User: The target is a bacterial mitomycin resistance protein, and the binder is a 79-residue minibinder.

Target sequence: MQLANVGPATAGDLLLLGIRSLSELRGRDAFELYDALCRKTRERHDPCVIDVFLALVDHANGAPERPWWTYTAERKRLTARRAAGKPRR

Starting design: SSPEEVIAELERGFDAVASSVQRDEDLRGVHRRGREWLASLAALAASGDADVAVSPSQLRALREMLDHMEEELKKLKQQ

Structure prediction before any mutation:
């Protein structure tokens, strides 16, 4: 893995999810990836993991690569929309 | 600077912000993930097989994480 957004923890997370290439993230939903990771590992992860998945999905969908920590505002906006429903685990 | 020297500099920087980031859940997450990454790079550097493990781009990403946290902490202090 040579992507600036993919350190050892993220590489391990992607392998747990069966994801081996950026192209496999095309069209995926960052929150669904996060939920799948939590189910696979049987634990909650830091919210910034969602930011990482947002960055990777955005890049896979054709946007220029951006550091994952620049996605926090977008995650919060999306989280507020989703919070109109039931809390998620 | 060698990878080991850069890692040591980054570790000091992450230590310097450690207590301050606890006030913000997002910065706490950035700090935790960056610290975990630094620890893995330090372990690889110590293993004697550093040629394949530690790249300049990884070290640059960690510097940018540290800069980001410092910048955000300045904004929080001014509120």
């Amino acid at each position: 893995m040579q992507l600036a957004n993919v350190g050892p923890a993220t590489a391990g997370d992607l392998l747990l999810l069966g994801i081996r290439s950026l192209s496999e993230l095309r069209g995926r939903d960052a929150f669904e990836l996060y939920d799948a990771l939590c189910r696979k590992t049987r634990e909650r992860h830091d919210p910034c993991v969602i930011d990482v998945f947002l960055a990777l999905v955005d890049h896979a969908n054709g946007a220029p690569e951006r550091p994952w920590w620049t996605y926090t505002a977008e995650r919060k906006r999306l989280t507020a929309r989703r919070a109109a429903g039931k809390p998620r685990r | 600077s060698s990878p080991e020297e850069v890692i040591a500099e980054l570790e000091r920087g992450f230590d310097a912000v450690a207590s301050s980031v606890q006030r913000d859940e997002d910065l706490r997450g950035v700090h935790r993930r960056g610290r975990e990454w630094l620890a893995s790079l330090a372990a690889l550097a110590a293993s004697g097989d550093a040629d394949v493990a530690v790249s300049p781009s990884q070290l640059r990403a960690l510097r940018e994480m540290l800069d980001h946290m410092e910048e955000e902490l300045k904004k929080l202090k001014q509120q």

How does the design sit?

Model: All structures and binding outcomes here are computed, with no experiment behind them. On the binder's second helix, E25 rests against target P47, V30 against W68, and W37 against G7 and P8. Binder D26 forms salt bridges with target R75 and K76, and R32 forms one with D46. Binder R33 hydrogen-bonds to target T10 and lies against W68. From the third helix, M65 covers target W68 and W69, and H68 meets W69.

We compare each mutant with the parent sequence, the best design so far. All edits are to the binder.

User: G29, in the second helix, grazes target D46 and C48. Would G29A be an upgrade for binding?

Model: No, it is predicted to be a wash, so the parent sequence stays. The new methyl packs against target C48, but contacts with P47 and R75 disappear, perhaps cancelling the gain.

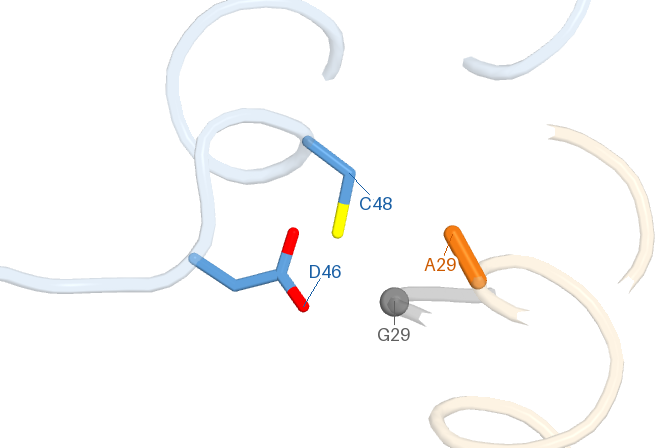
G29A beside target D46 and C48, with the old side chain gray, the new one orange and target residues blue. The close-ups each come from a single predicted structure, whose polar contacts are dashed; only those that persist from model to model count as bonds in the text.

User: D26 touches target T72 as well as pairing with R75 and K76. Is D26Q a neutral change?

Model: No, it is predicted to be very detrimental, and the mutant has no reliable placement on the target. Glutamine is longer and uncharged, so it probably cannot hold those two positive side chains as aspartate does.

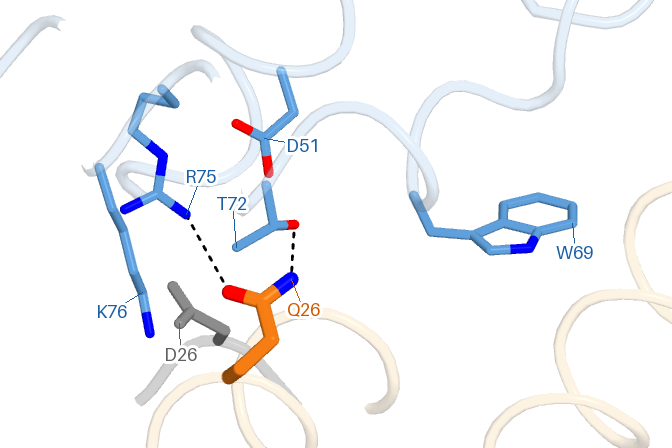
D26Q with target T72, R75 and K76.

User: E25 leans on target P47, and R32 pairs with D46. Is the E25D, R32L mutant predicted to bind more strongly?

Model: No, more weakly. Neither new residue keeps a steady contact. Aspartate may be too short to reach P47, and leucine cannot form a salt bridge, but their effects aren't separated here.

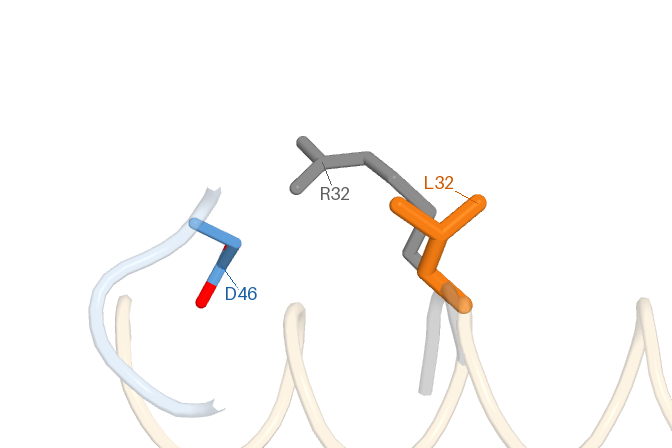
R32L near target D46.

User: Suppose E25D comes with E64T, where the third-helix glutamate brushes target P67 and W69. Is that an upgrade?

Model: No, a predicted downgrade. T64 settles against target W69, while D25 again misses P47. The shortened side chain at 25 is a shared suspect, though it never appears alone.

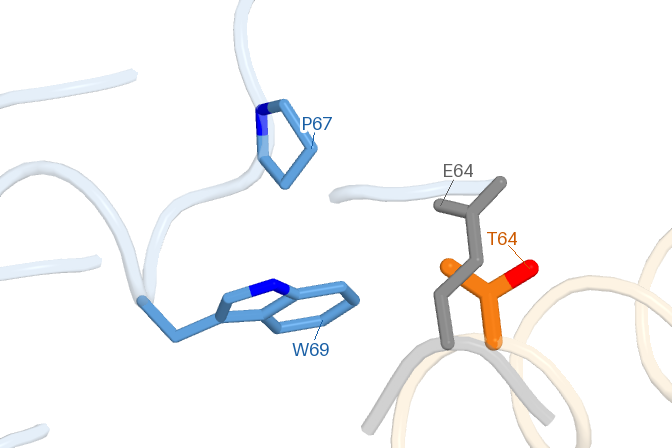
E64T with target P67 and W69.

User: A61, also in the third helix, only skims target A4 and W69. Is A61V neutral?

Model: No, it is predicted to be beneficial, and it enters the parent sequence. Valine packs against target W69, its extra methyl groups probably covering ring surface that alanine leaves exposed.

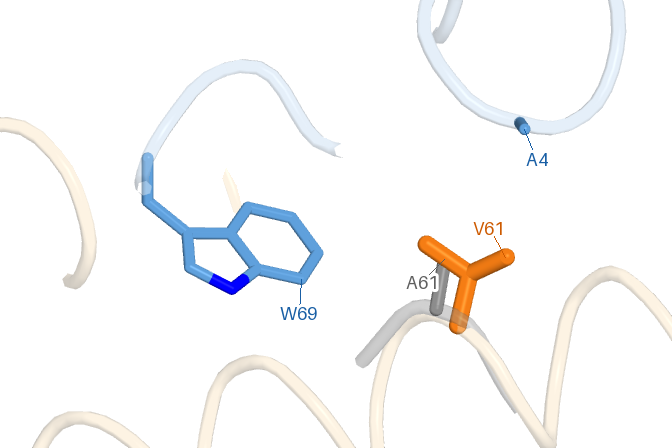
A61V with target A4 and W69.

User: S19, in the first helix, has no lasting target contact. Is S19E expected to bind more strongly?

Model: No, it appears comparable and isn't kept. Glutamate also stays clear of the target. Some third-helix packing on target W68 and W69 drops away, with no evident cost.

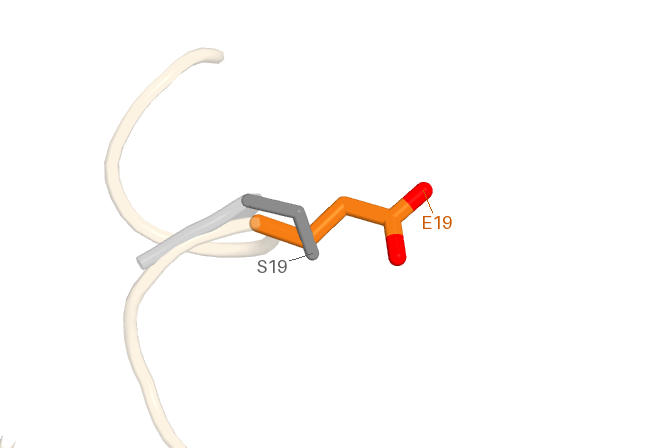
S19E, with no target residue close enough to draw.

User: Suppose S19E is joined by S55P, at a loop serine that is also off the interface. Would that be an upgrade?

Model: Yes, a predicted upgrade, and both join the parent sequence. Neither residue engages the target, so contacts don't explain it. Since S19E alone changes little, the proline probably matters, perhaps by stiffening the loop before the third helix.

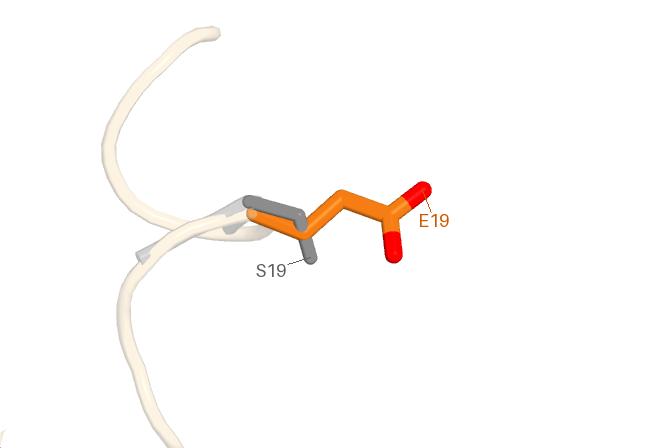
S19E in the paired mutant, with no target residue nearby.

User: W37, in the second helix, lies over target G7 and P8. Is W37L neutral?

Model: No, the prediction is detrimental. Leucine keeps P8 but loses G7, and contacts with target P47 and R75 vanish too, although binder Q58 gains a hydrogen bond to the backbone of target A4. A broad ring likely covers this stretch better.

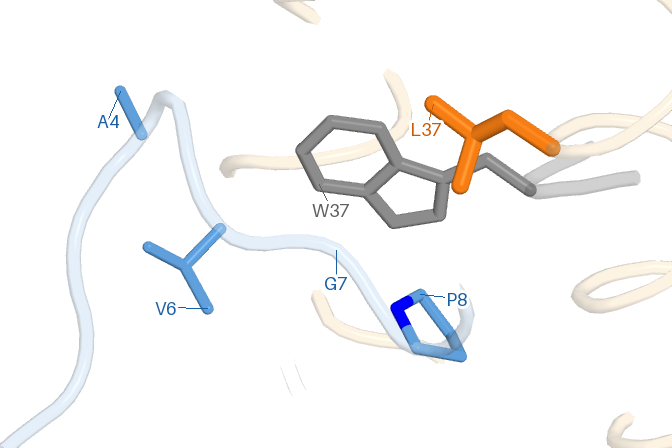
W37L with target A4, V6, G7 and P8.

User: E64 and H68 both rest on target W69. Is E64H with H68S predicted to bind more strongly?

Model: No, far more weakly. Both new residues still touch W69, and serine adds a hydrogen bond to it, while binder E25 leaves target P47. Losing the histidine ring at 68 may matter, but either edit could be responsible.

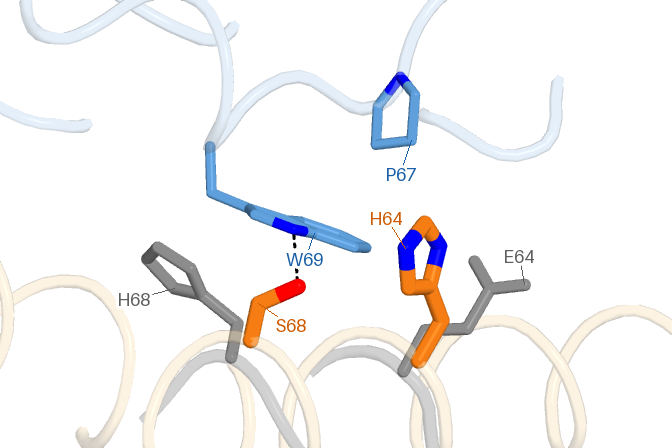
E64H and H68S with target P67 and W69.

User: Would E25F, replacing the glutamate against target P47, be an upgrade?

Model: No, a large predicted downgrade, with no dependable bound arrangement. Aromatic rings often suit proline, but this one may be too bulky here, or the negative charge may be missed.

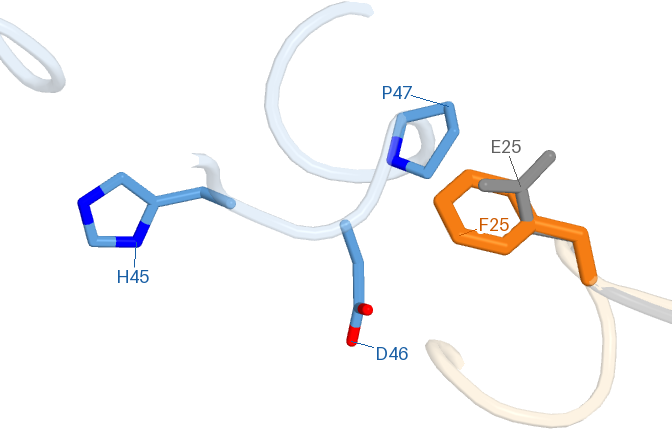
E25F laid onto the earlier design's pose, with target H45, D46 and P47.

User: V30, in the second helix, contacts target W68. Is V30M neutral?

Model: No, it is predicted to help, and it joins the parent sequence. Methionine reaches both target W68 and W69. Its long, flexible chain plausibly fits along the rings, outweighing the lost packing of binder D26 on T72 and R33 on W68.

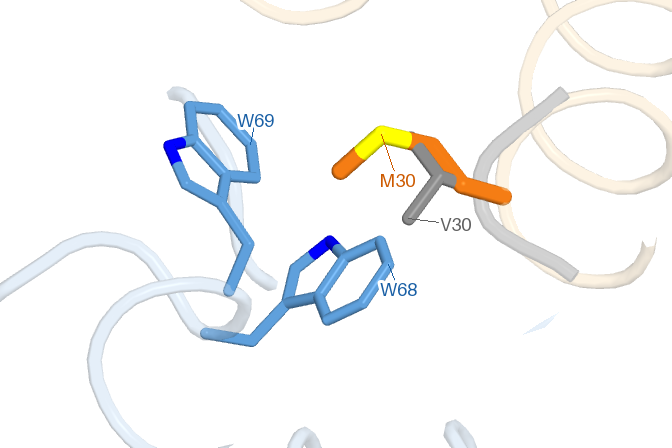
V30M with target W68 and W69.

User: G29 still grazes target D46 and C48. On this parent sequence, is G29A expected to bind more strongly?

Model: No, much more weakly. Alanine now only brushes C48, and contacts with target P47, R75 and D13 are lost. With methionine next door, there may be less freedom to accommodate a methyl. An edit's effect can depend on its background.

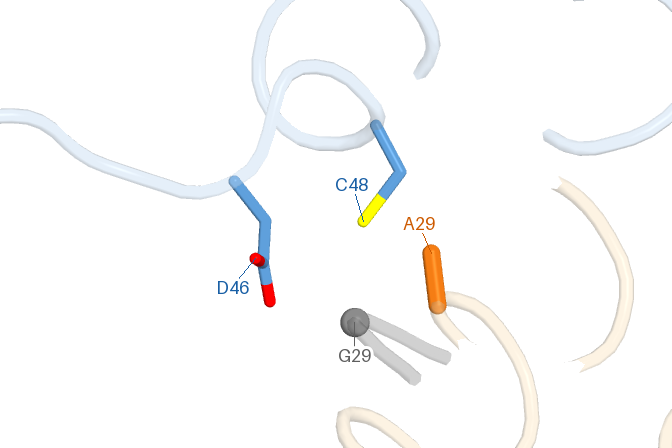
G29A on the updated parent sequence, with target D46 and C48.

User: M30 spans target W68 and W69, and R32 pairs with D46. Would M30Y with R32L be an upgrade?

Model: No, the predictions show a steep downgrade. Tyrosine packs against target C48, W68, W69 and T72, hydrogen-bonding to T72 and the W69 backbone. Yet L32 loses the salt bridge, and contacts with P47 and P8 shift or disappear. The missing charge, the ring's bulk or both could be the cause.

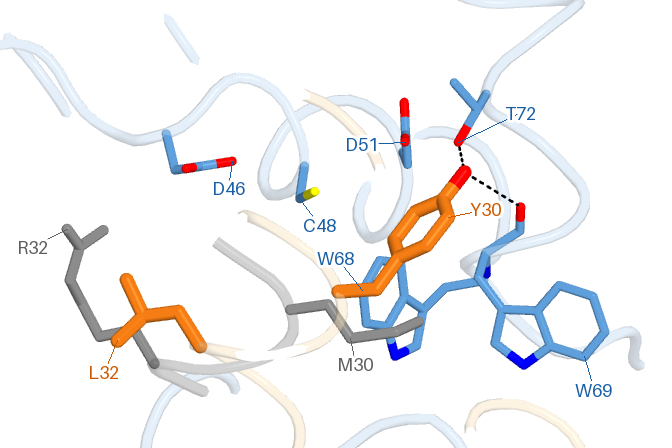
M30Y and R32L with target D46, C48, W68, W69 and T72.

User: D26 pairs with target R75 and K76, and H68 lies against W69. Is D26G with H68L neutral?

Model: No, it is predicted to be highly detrimental, and no convincing pose emerges. Glycine gives up the salt bridges and can loosen a helix, though the leucine may also contribute.

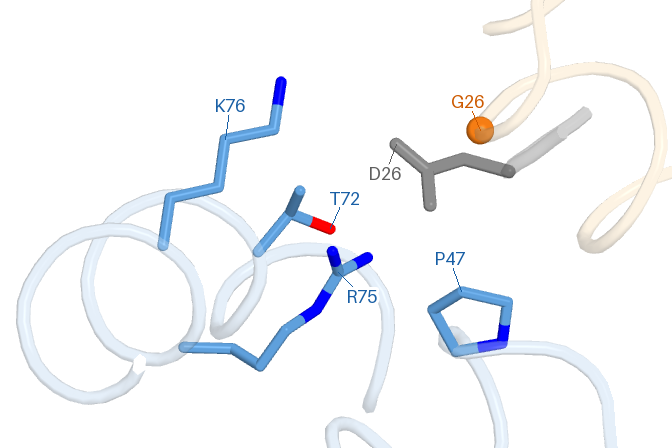
D26G with target P47, T72, R75 and K76.

User: R33 now hydrogen-bonds to target T10 and pairs with D13, while A50 sits in a loop off the interface. Is R33L with A50P predicted to bind more strongly?

Model: Yes, it appears to, and both are carried forward. Leucine packs against target C48 and W68, binder W37 gains target N5, and P50 makes no steady contact. Nonpolar burial may be worth more than arginine's polar links, but the proline could also help by steadying its loop.

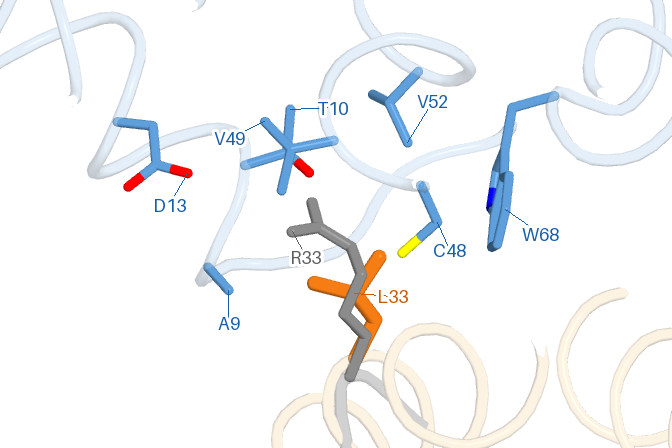
R33L with target T10, D13, C48 and W68.

User: Suppose D26N and M30L replace the aspartate at target R75 and K76 and the methionine on W68 and W69. Is that an upgrade?

Model: No, a large predicted downgrade. Leucine still touches both tryptophans, but asparagine keeps only a hydrogen bond to R75. The lost charge fits the other results at 26, although leucine's branched shape may cost something too.

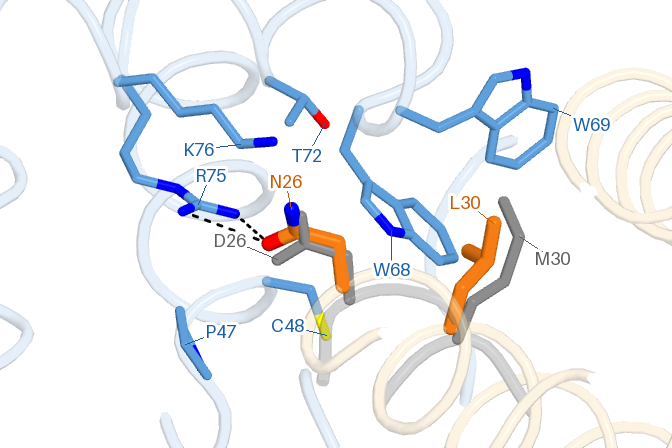
D26N and M30L with target W68, W69, R75 and K76.

User: Is H68L alone neutral, given the histidine's contact with target W69?

Model: No, it is predicted to hurt badly. Leucine still meets W69, and binder W37 loses target N5, which hardly explains so large a drop. Histidine's flat, polar ring may suit the tryptophan in a way that neither leucine nor serine does.

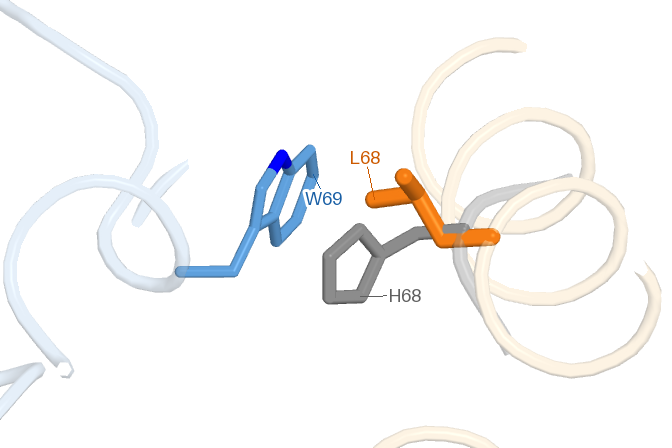
H68L with target W69.

User: R28, in the second helix, skims target D46, and M30 covers W68 and W69. Is R28H with M30T expected to bind more strongly?

Model: No, far more weakly. Histidine stays marginal to D46, while threonine keeps W68 but loses W69. Shorter reach at 30 is a plausible cause, as is less positive charge near D46.

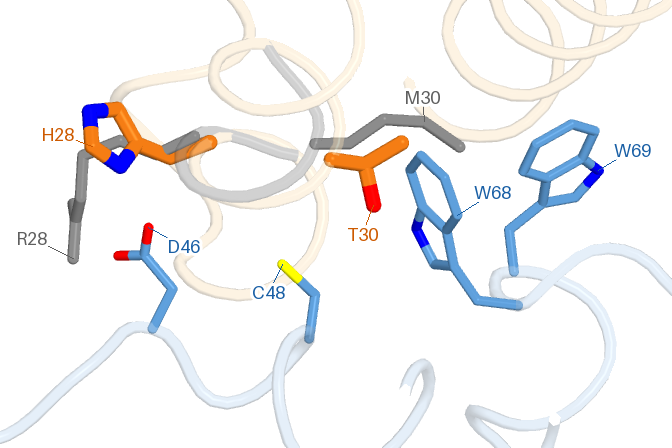
R28H and M30T with target D46, C48, W68 and W69.

User: Which design comes out best overall?

Model: The one carrying S19E, V30M, R33L, A50P, S55P and A61V. Its predicted binding is far better than the starting design's, and its interface is modelled with confidence.

Final design: SSPEEVIAELERGFDAVAESVQRDEDLRGMHRLGREWLASLAALAASGDPDVAVPPSQLRVLREMLDHMEEELKKLKQQ

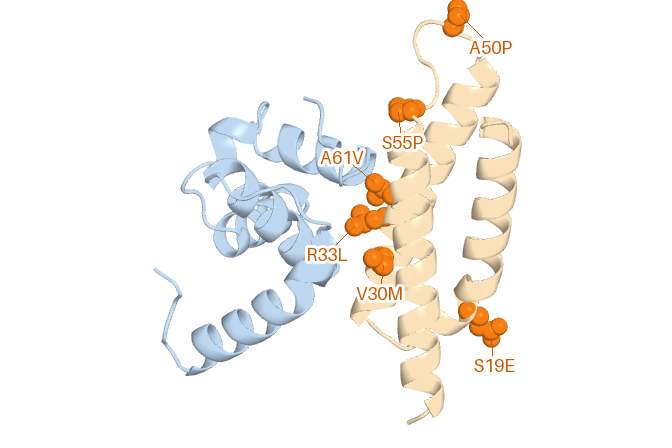
The final complex, with the target pale blue, the binder pale orange and side chains that differ from the start as orange spheres.

User: What does this target want from a binder?

Model: The predictions favor close packing around target W68 and W69, with flexible methionine at binder position 30, valine at 61 and histidine at 68, alongside E64 and M65. Leucine at 33, reaching target C48 and W68, and loop prolines at 50 and 55 belong to the favored design, though each arrives with another edit. Binder W37 supplies a broad ring over target N5 through P8.

Around that patch, the predictions favor negative D26 facing target R75 and K76, positive R32 facing D46, and glutamate at 25 reaching P47, with the evidence for R32 coming only from paired edits. They argue against removing the charge at 26, putting phenylalanine at 25, replacing W37 or H68 with leucine, or enlarging G29 once M30 is present.